# Fitting a nanobody to a helical face of ribosomal protein uS15c

How does a binder grip a surface where greasy side chains lie among lysines and arginines? It has to cover the nonpolar patches while leaving the charges with partners or with water. That is the problem posed by a mostly helical face of small ribosomal subunit protein uS15c, from rosids.

Target sequence: MVKNSFSSVISQEEKKENGGSVEFQVVSFTNKIRRLTSHLELHKKDYLSQRGLRKILGKRQRLLSYLSKKNKMRYKELINQLDIRESKTQ

Starting nanobody: QVQLVESGGGLVQAGGSLRLSCAASGFTVSDNVVAWYRQAPGKQRELVAAIFDDGTTIYADFVKGRFTISRGNAKNTVYLQMNSLSVEDTAVYYCATSASDDVDDDAVYWGQGTQVTVSS

All structures and outcomes here are inferred from computational predictions, and none is measured.

At the start, binder Val33, Ala35, Tyr37 and Val108 surround target Phe24, while CDR2 and CDR3 aspartates pair with target Arg35 and Lys55. Every change is made in the nanobody, and each trial is compared with its parent, the best design so far.

## Ala96Tyr and Val103Leu

In CDR3, Ala96 grazes target Phe24, while Val103 rests against target Gly52, Lys55 and Ile56 and makes a backbone hydrogen bond to Lys59. Is the Ala96Tyr, Val103Leu variant predicted to be better, worse or tied?

Far worse. No reliable binding arrangement emerges. Either larger side chain might crowd the interface.

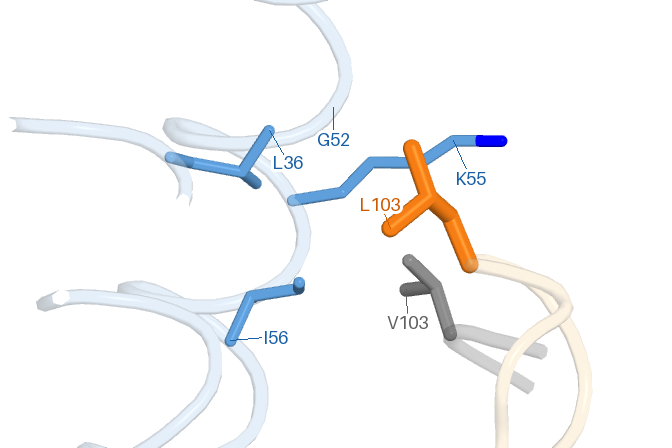
Val103Leu beside target Leu36, Gly52, Lys55 and Ile56, with the old side chain gray, the new orange and the target blue. Dashes in these pictures mark polar contacts in a single prediction; a bond that most other predictions lack is treated as absent in the text.

## Thr97Ile

Thr97 in CDR3 only brushes target Phe24. Would swapping the parent for Thr97Ile improve predicted binding?

No, it is a large setback, and the nanobody's placement becomes uncertain. So marginal a contact does not explain the loss.

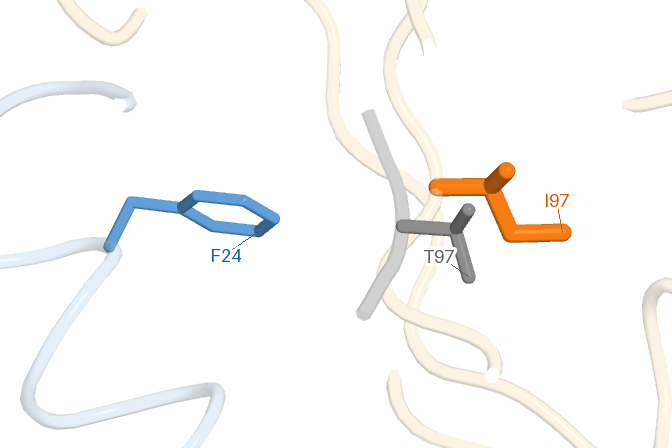
Thr97Ile beside target Phe24.

## Ile58Asn and Ser98Asp

Ile58 in CDR2 leans on target Gln81, and Ser98 in CDR3 hydrogen-bonds to target Ser28. Do Ile58Asn and Ser98Asp improve modelled binding?

No, they bring a large regression, with no dependable complex. Lost nonpolar packing or added charge could be responsible.

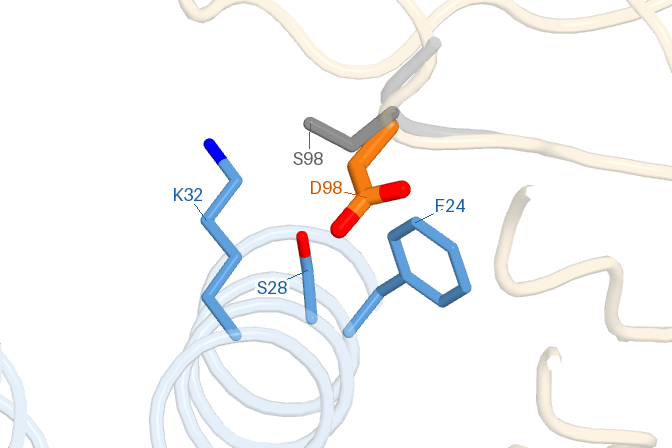
Ser98Asp, overlaid on the parent's pose, with target Phe24, Ser28 and Lys32.

## Val33Ile and Asp101Ser

Val33 in CDR1 contacts target Phe24, Ser28 and Asn31, while Asp101 in CDR3 forms a salt bridge with target Arg35. Should Val33Ile with Asp101Ser bind better or worse?

Far worse, by prediction. The new contacts are unresolved, and the extra bulk cannot be separated from the missing charge.

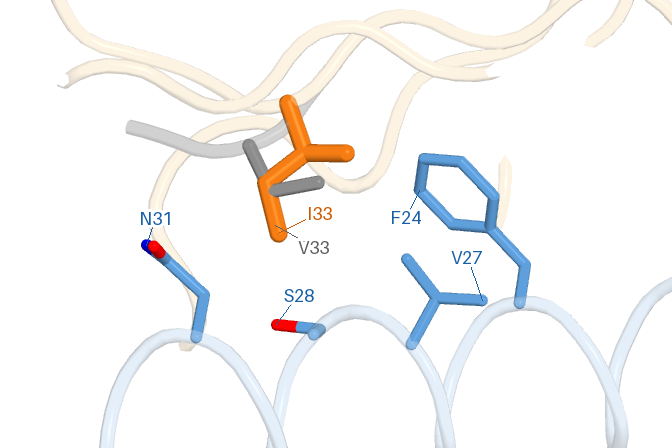
Val33Ile among target Phe24, Val27, Ser28 and Asn31.

## Phe52Gln and Asp106His

Phe52 in CDR2 covers target Val27, Asn31, Arg34 and Leu82. Asp106 in CDR3 meets target Phe29 and makes a backbone hydrogen bond to target Gln25. Do Phe52Gln and Asp106His weaken or strengthen the computed association?

They weaken it greatly, leaving no settled pose. Losing either a broad aromatic contact or an acid near this basic surface could be costly.

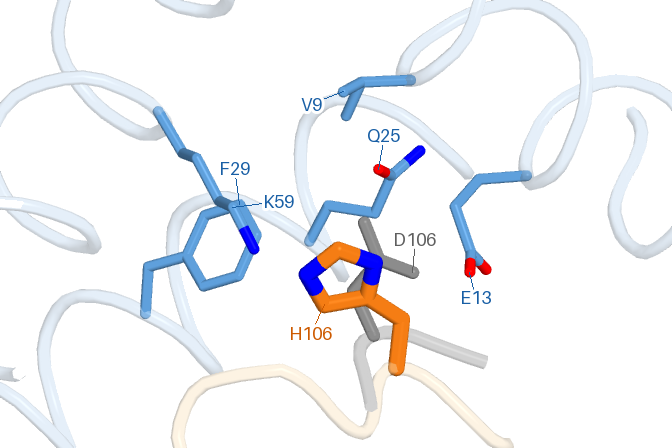
Asp106His near target Gln25, Phe29 and Lys59.

## Ala50Leu and Ser98Gly

Ala50 in CDR2 just reaches target Val27, and Ser98 bonds to target Ser28. How do Ala50Leu and Ser98Gly change predicted affinity?

They probably lower it, and the docking is uncertain. Leucine may lack room, or glycine may loosen the loop.

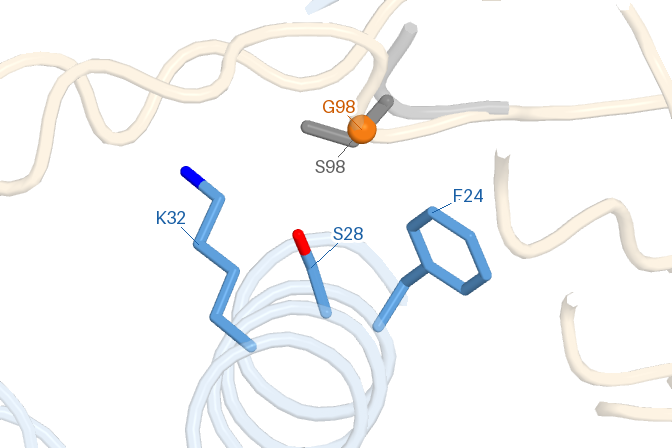
Ser98Gly near target Phe24, Ser28 and Lys32.

## Ser98Pro

Ser98Pro replaces the serine that bonds to target Ser28 with a rigid ring. Is the prediction better, worse or a tie?

Far worse, with no trustworthy placement. In this parent, proline apparently cannot make up for what serine provides.

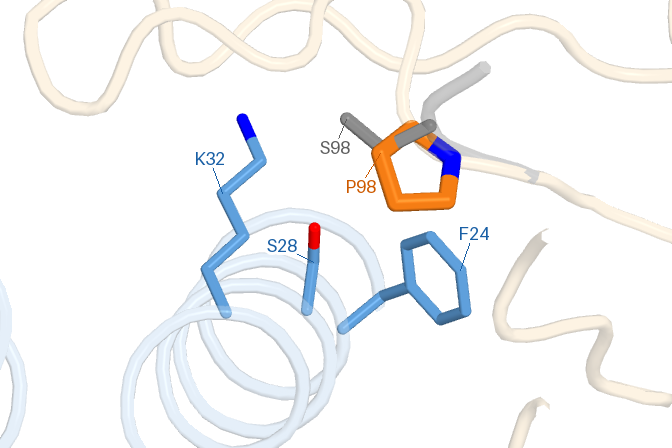
Ser98Pro, overlaid on the parent's pose, with target Phe24, Ser28 and Lys32.

## Val33Leu and Ile58Thr

Val33 sits against target Phe24, Ser28 and Asn31, and Ile58 against target Gln81. Would adopting Val33Leu and Ile58Thr improve expected binding?

No, this is a major setback, without a clear pose. Leucine branches differently and threonine offers less nonpolar surface, so either might spoil the fit.

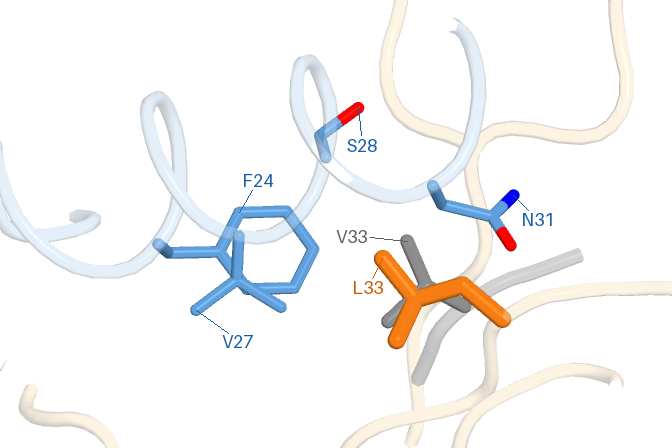
Val33Leu among target Phe24, Val27, Ser28 and Asn31.

## Thr97Leu

Thr97 lies at the fringe of target Phe24. Is Thr97Leu an improvement in predicted binding?

No, it is a steep regression, and the complex is poorly defined. With isoleucine also failing, threonine's size or hydroxyl may support the base of CDR3.

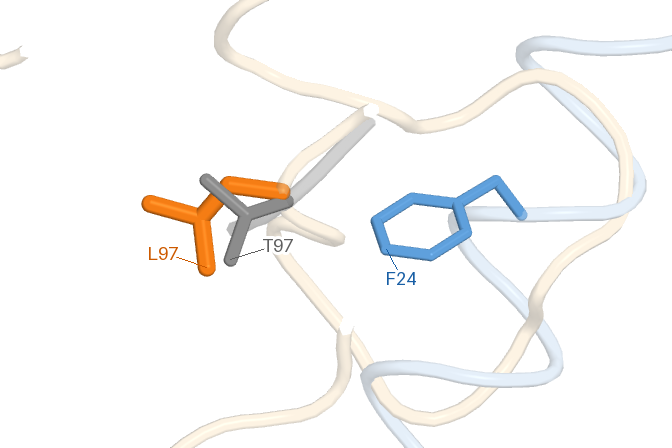
Thr97Leu, overlaid on the parent's pose, with target Phe24.

## Ala50Ile and Thr97Glu

Ala50 and Thr97 lightly touch target Val27 and Phe24, respectively. Would Ala50Ile with Thr97Glu bind better or worse than the parent?

The prediction is far worse, with no reliable contacts. Both side chains grow, suggesting that light contact need not mean spare room.

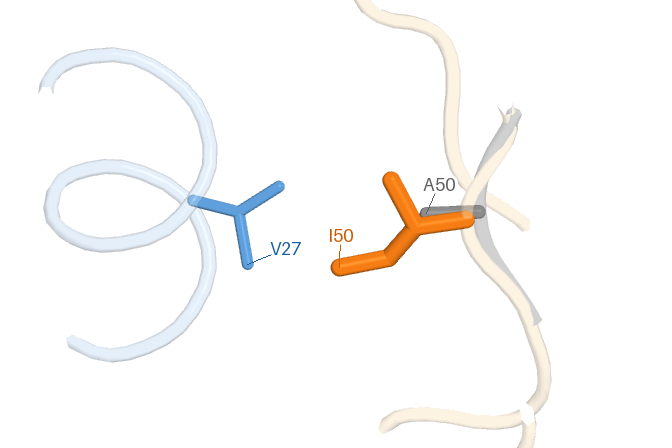
Ala50Ile, overlaid on the parent's pose, with target Val27.

## Ser98Asp

Ser98Asp alone puts a carboxylate where serine bonds to target Ser28. Does it weaken or strengthen the modelled association?

It weakens it sharply, and no firm pose remains. A charge so near target Phe24 may lose water without adequate compensation.

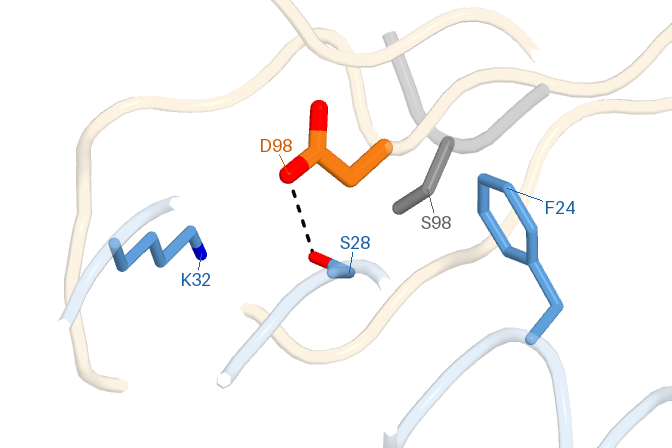
Ser98Asp near target Phe24, Ser28 and Lys32.

## Val108Asn and Tyr109Leu

Late in CDR3, Val108 presses on target Phe24, while Tyr109 has no consistent target partner. How do Val108Asn and Tyr109Leu change expected affinity?

They probably lower it greatly, and the placement is unresolved. A polar amide may suit the phenyl ring poorly, though losing tyrosine could also disturb the loop.

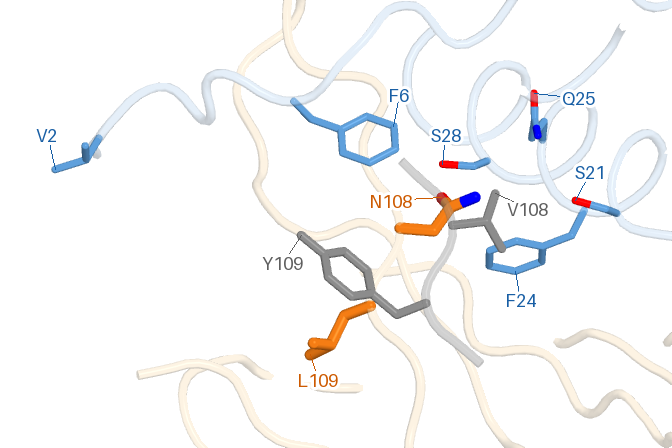
Val108Asn and Tyr109Leu near target Phe6, Ser21, Phe24 and Gln25.

## Thr56Ser and Ala107Asp

Thr56 in CDR2 skims target Arg34, and Ala107 in CDR3 rests on target Phe6. Are Thr56Ser and Ala107Asp together predicted to be better, worse or tied?

Better, and both are carried forward. Ser56 still skims target Arg34, Asp107 has no steady partner, and binder Asp104 gains a salt bridge to target Lys59. A more acidic loop may settle better against the lysines, but neither change is tested alone.

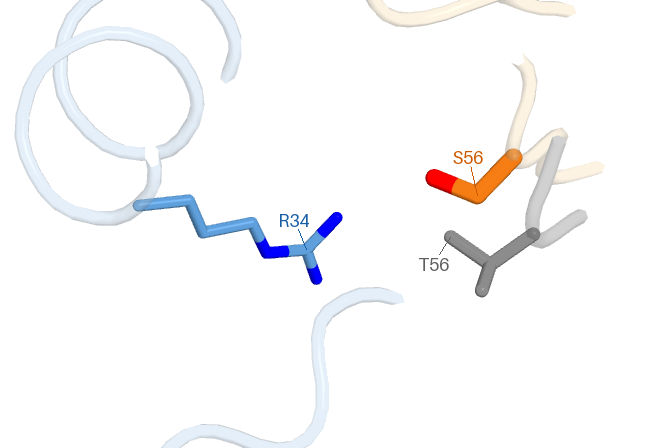
Thr56Ser beside target Arg34.

## Ile58Phe

In this parent, Ile58 touches target Gln81 and Leu82. Would switching to Ile58Phe improve computed binding?

No, it is a severe setback, with uncertain docking. The ring is nonpolar too, but perhaps too bulky here.

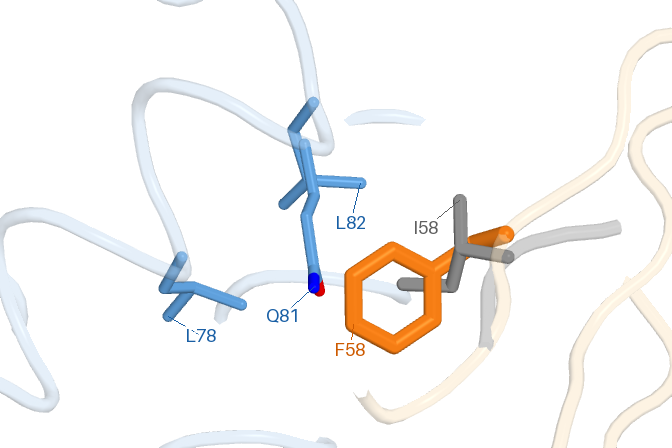
Ile58Phe near target Leu78, Gln81 and Leu82.

## Ile58Asn

Ile58Asn offers target Gln81 and Leu82 an amide in place of hydrocarbon. Does that improve predicted binding?

No, it regresses badly and yields no convincing pose. Taken with phenylalanine, this suggests that both isoleucine's shape and its greasiness matter.

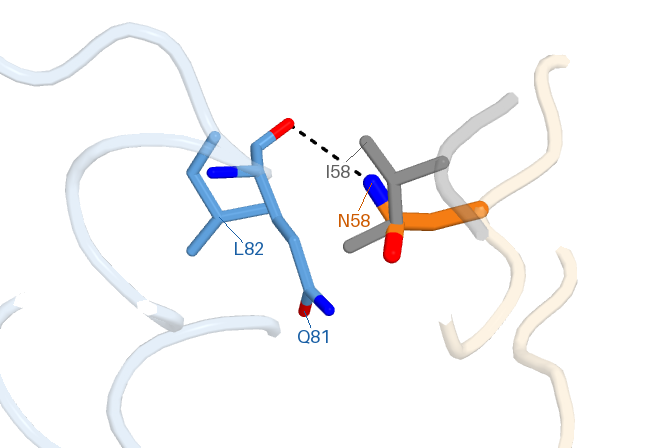
Ile58Asn near target Gln81 and Leu82.

## Ser98Asp and Asp101Ser

Ser98 bonds to target Ser28, and Asp101 pairs with target Arg35. Would exchanging them, through Ser98Asp and Asp101Ser, make modelled binding better or worse?

Far worse, without a dependable structure. Net charge is unchanged, so its location probably matters, as Ser98Asp alone also suggests.

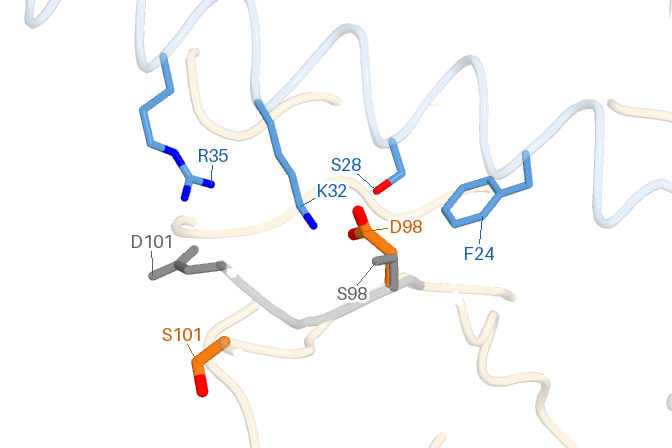
Ser98Asp and Asp101Ser, overlaid on the parent's pose, with target Phe24, Ser28, Lys32 and Arg35.

## Asp101Asn

Asp101Asn neutralizes a side chain that forms a salt bridge with target Arg35. Does it weaken or strengthen the predicted association?

It strengthens it, and the change is kept. Asn101 lies against target Arg35, and binder Asp105 regains a backbone hydrogen bond to target Lys32. Since binder Asp53 already pairs with that arginine, a second acid may be unnecessary.

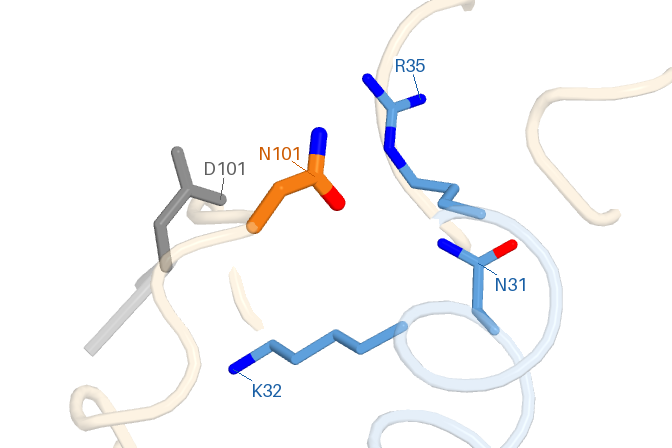
Asp101Asn near target Asn31, Lys32 and Arg35.

## Asp53His and Ser98Pro

Asp53 in CDR2 lies along target Arg35 in a salt bridge, and Ser98 still bonds to target Ser28. How do Asp53His and Ser98Pro change predicted affinity?

They probably raise it, and this variant becomes the parent. His53 makes backbone and side-chain hydrogen bonds to target Asn31 and nestles against Asn31, Arg34 and Arg35. Pro98 meets target Phe24 and Ser28, both of which binder Val33 releases. Binder Trp110 also reaches target Phe24, and binder Asp31 and Asn101 gain hydrogen bonds to target Arg35.

Proline alone fares far worse in the starting design, so its effect may depend on histidine or the intervening changes.

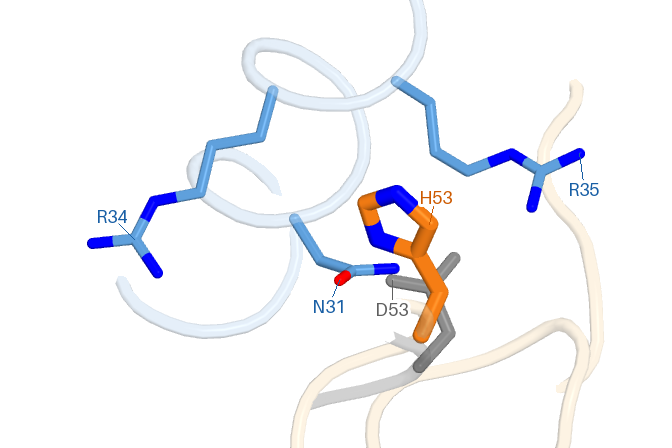
Asp53His near target Asn31, Arg34 and Arg35.

## His53Asp and Pro98Asp

His53 engages target Asn31, Arg34 and Arg35, while Pro98 covers target Phe24 and Ser28. Is His53Asp with Pro98Asp predicted to be better, worse or tied?

Far worse, so the parent stays. Asp53 recovers its salt bridge to target Arg35, and Asp98 hydrogen-bonds to target Ser28. However, histidine's bonds disappear, and binder position 98 and Trp110 both let go of target Phe24. The new polar contacts apparently cannot repay those losses.

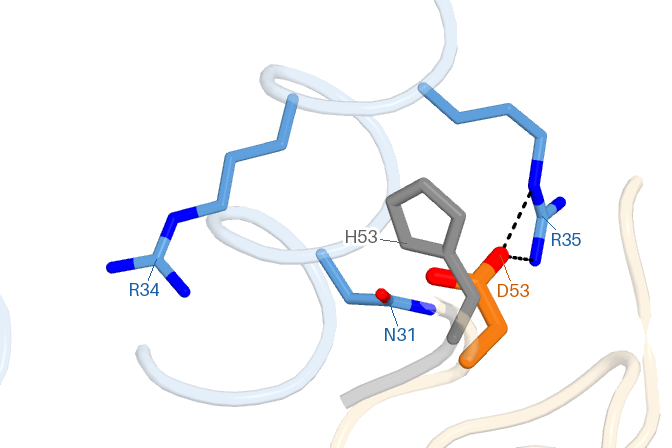
His53Asp near target Asn31, Arg34 and Arg35.

## What the target asks of a binder

The best design carries Asp53His, Thr56Ser, Ser98Pro, Asp101Asn and Ala107Asp. It is predicted to bind far better than the start, with a confidently modelled interface.

Final sequence: QVQLVESGGGLVQAGGSLRLSCAASGFTVSDNVVAWYRQAPGKQRELVAAIFHDGSTIYADFVKGRFTISRGNAKNTVYLQMNSLSVEDTAVYYCATPASNDVDDDDVYWGQGTQVTVSS

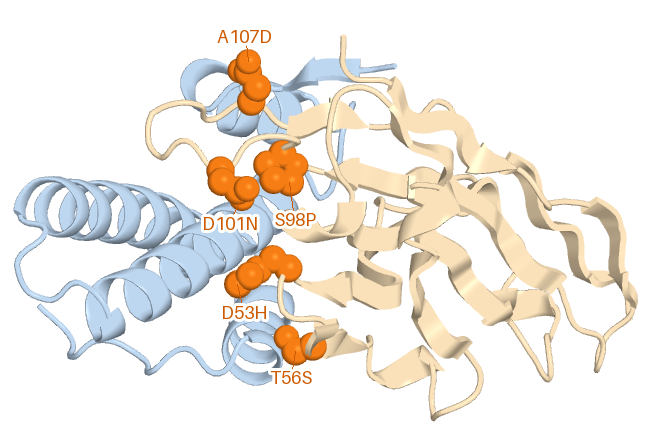
The final complex, with the target pale blue, the binder pale orange and the changed side chains as orange spheres.

The predictions favor a close, largely nonpolar enclosure for target Phe24, built from binder Ala35, Tyr37, Ala96, Pro98, Val108 and Trp110, with proline supported only alongside the other retained changes. Around target Asn31, Arg34 and Arg35, they favor rings and neutral hydrogen-bonding groups: binder Phe52, His53 and Asn101. Isoleucine suits binder position 58, beside target Gln81. Acids suit CDR3 positions 104 to 107, which meet target Lys3, Lys32, Lys55 and Lys59.

They disfavor aspartate at binder position 98, larger nonpolar residues at 97, and phenylalanine or asparagine at 58. Extra bulk at 33, 50, 96 or 103 also looks risky, although that evidence comes only from paired changes.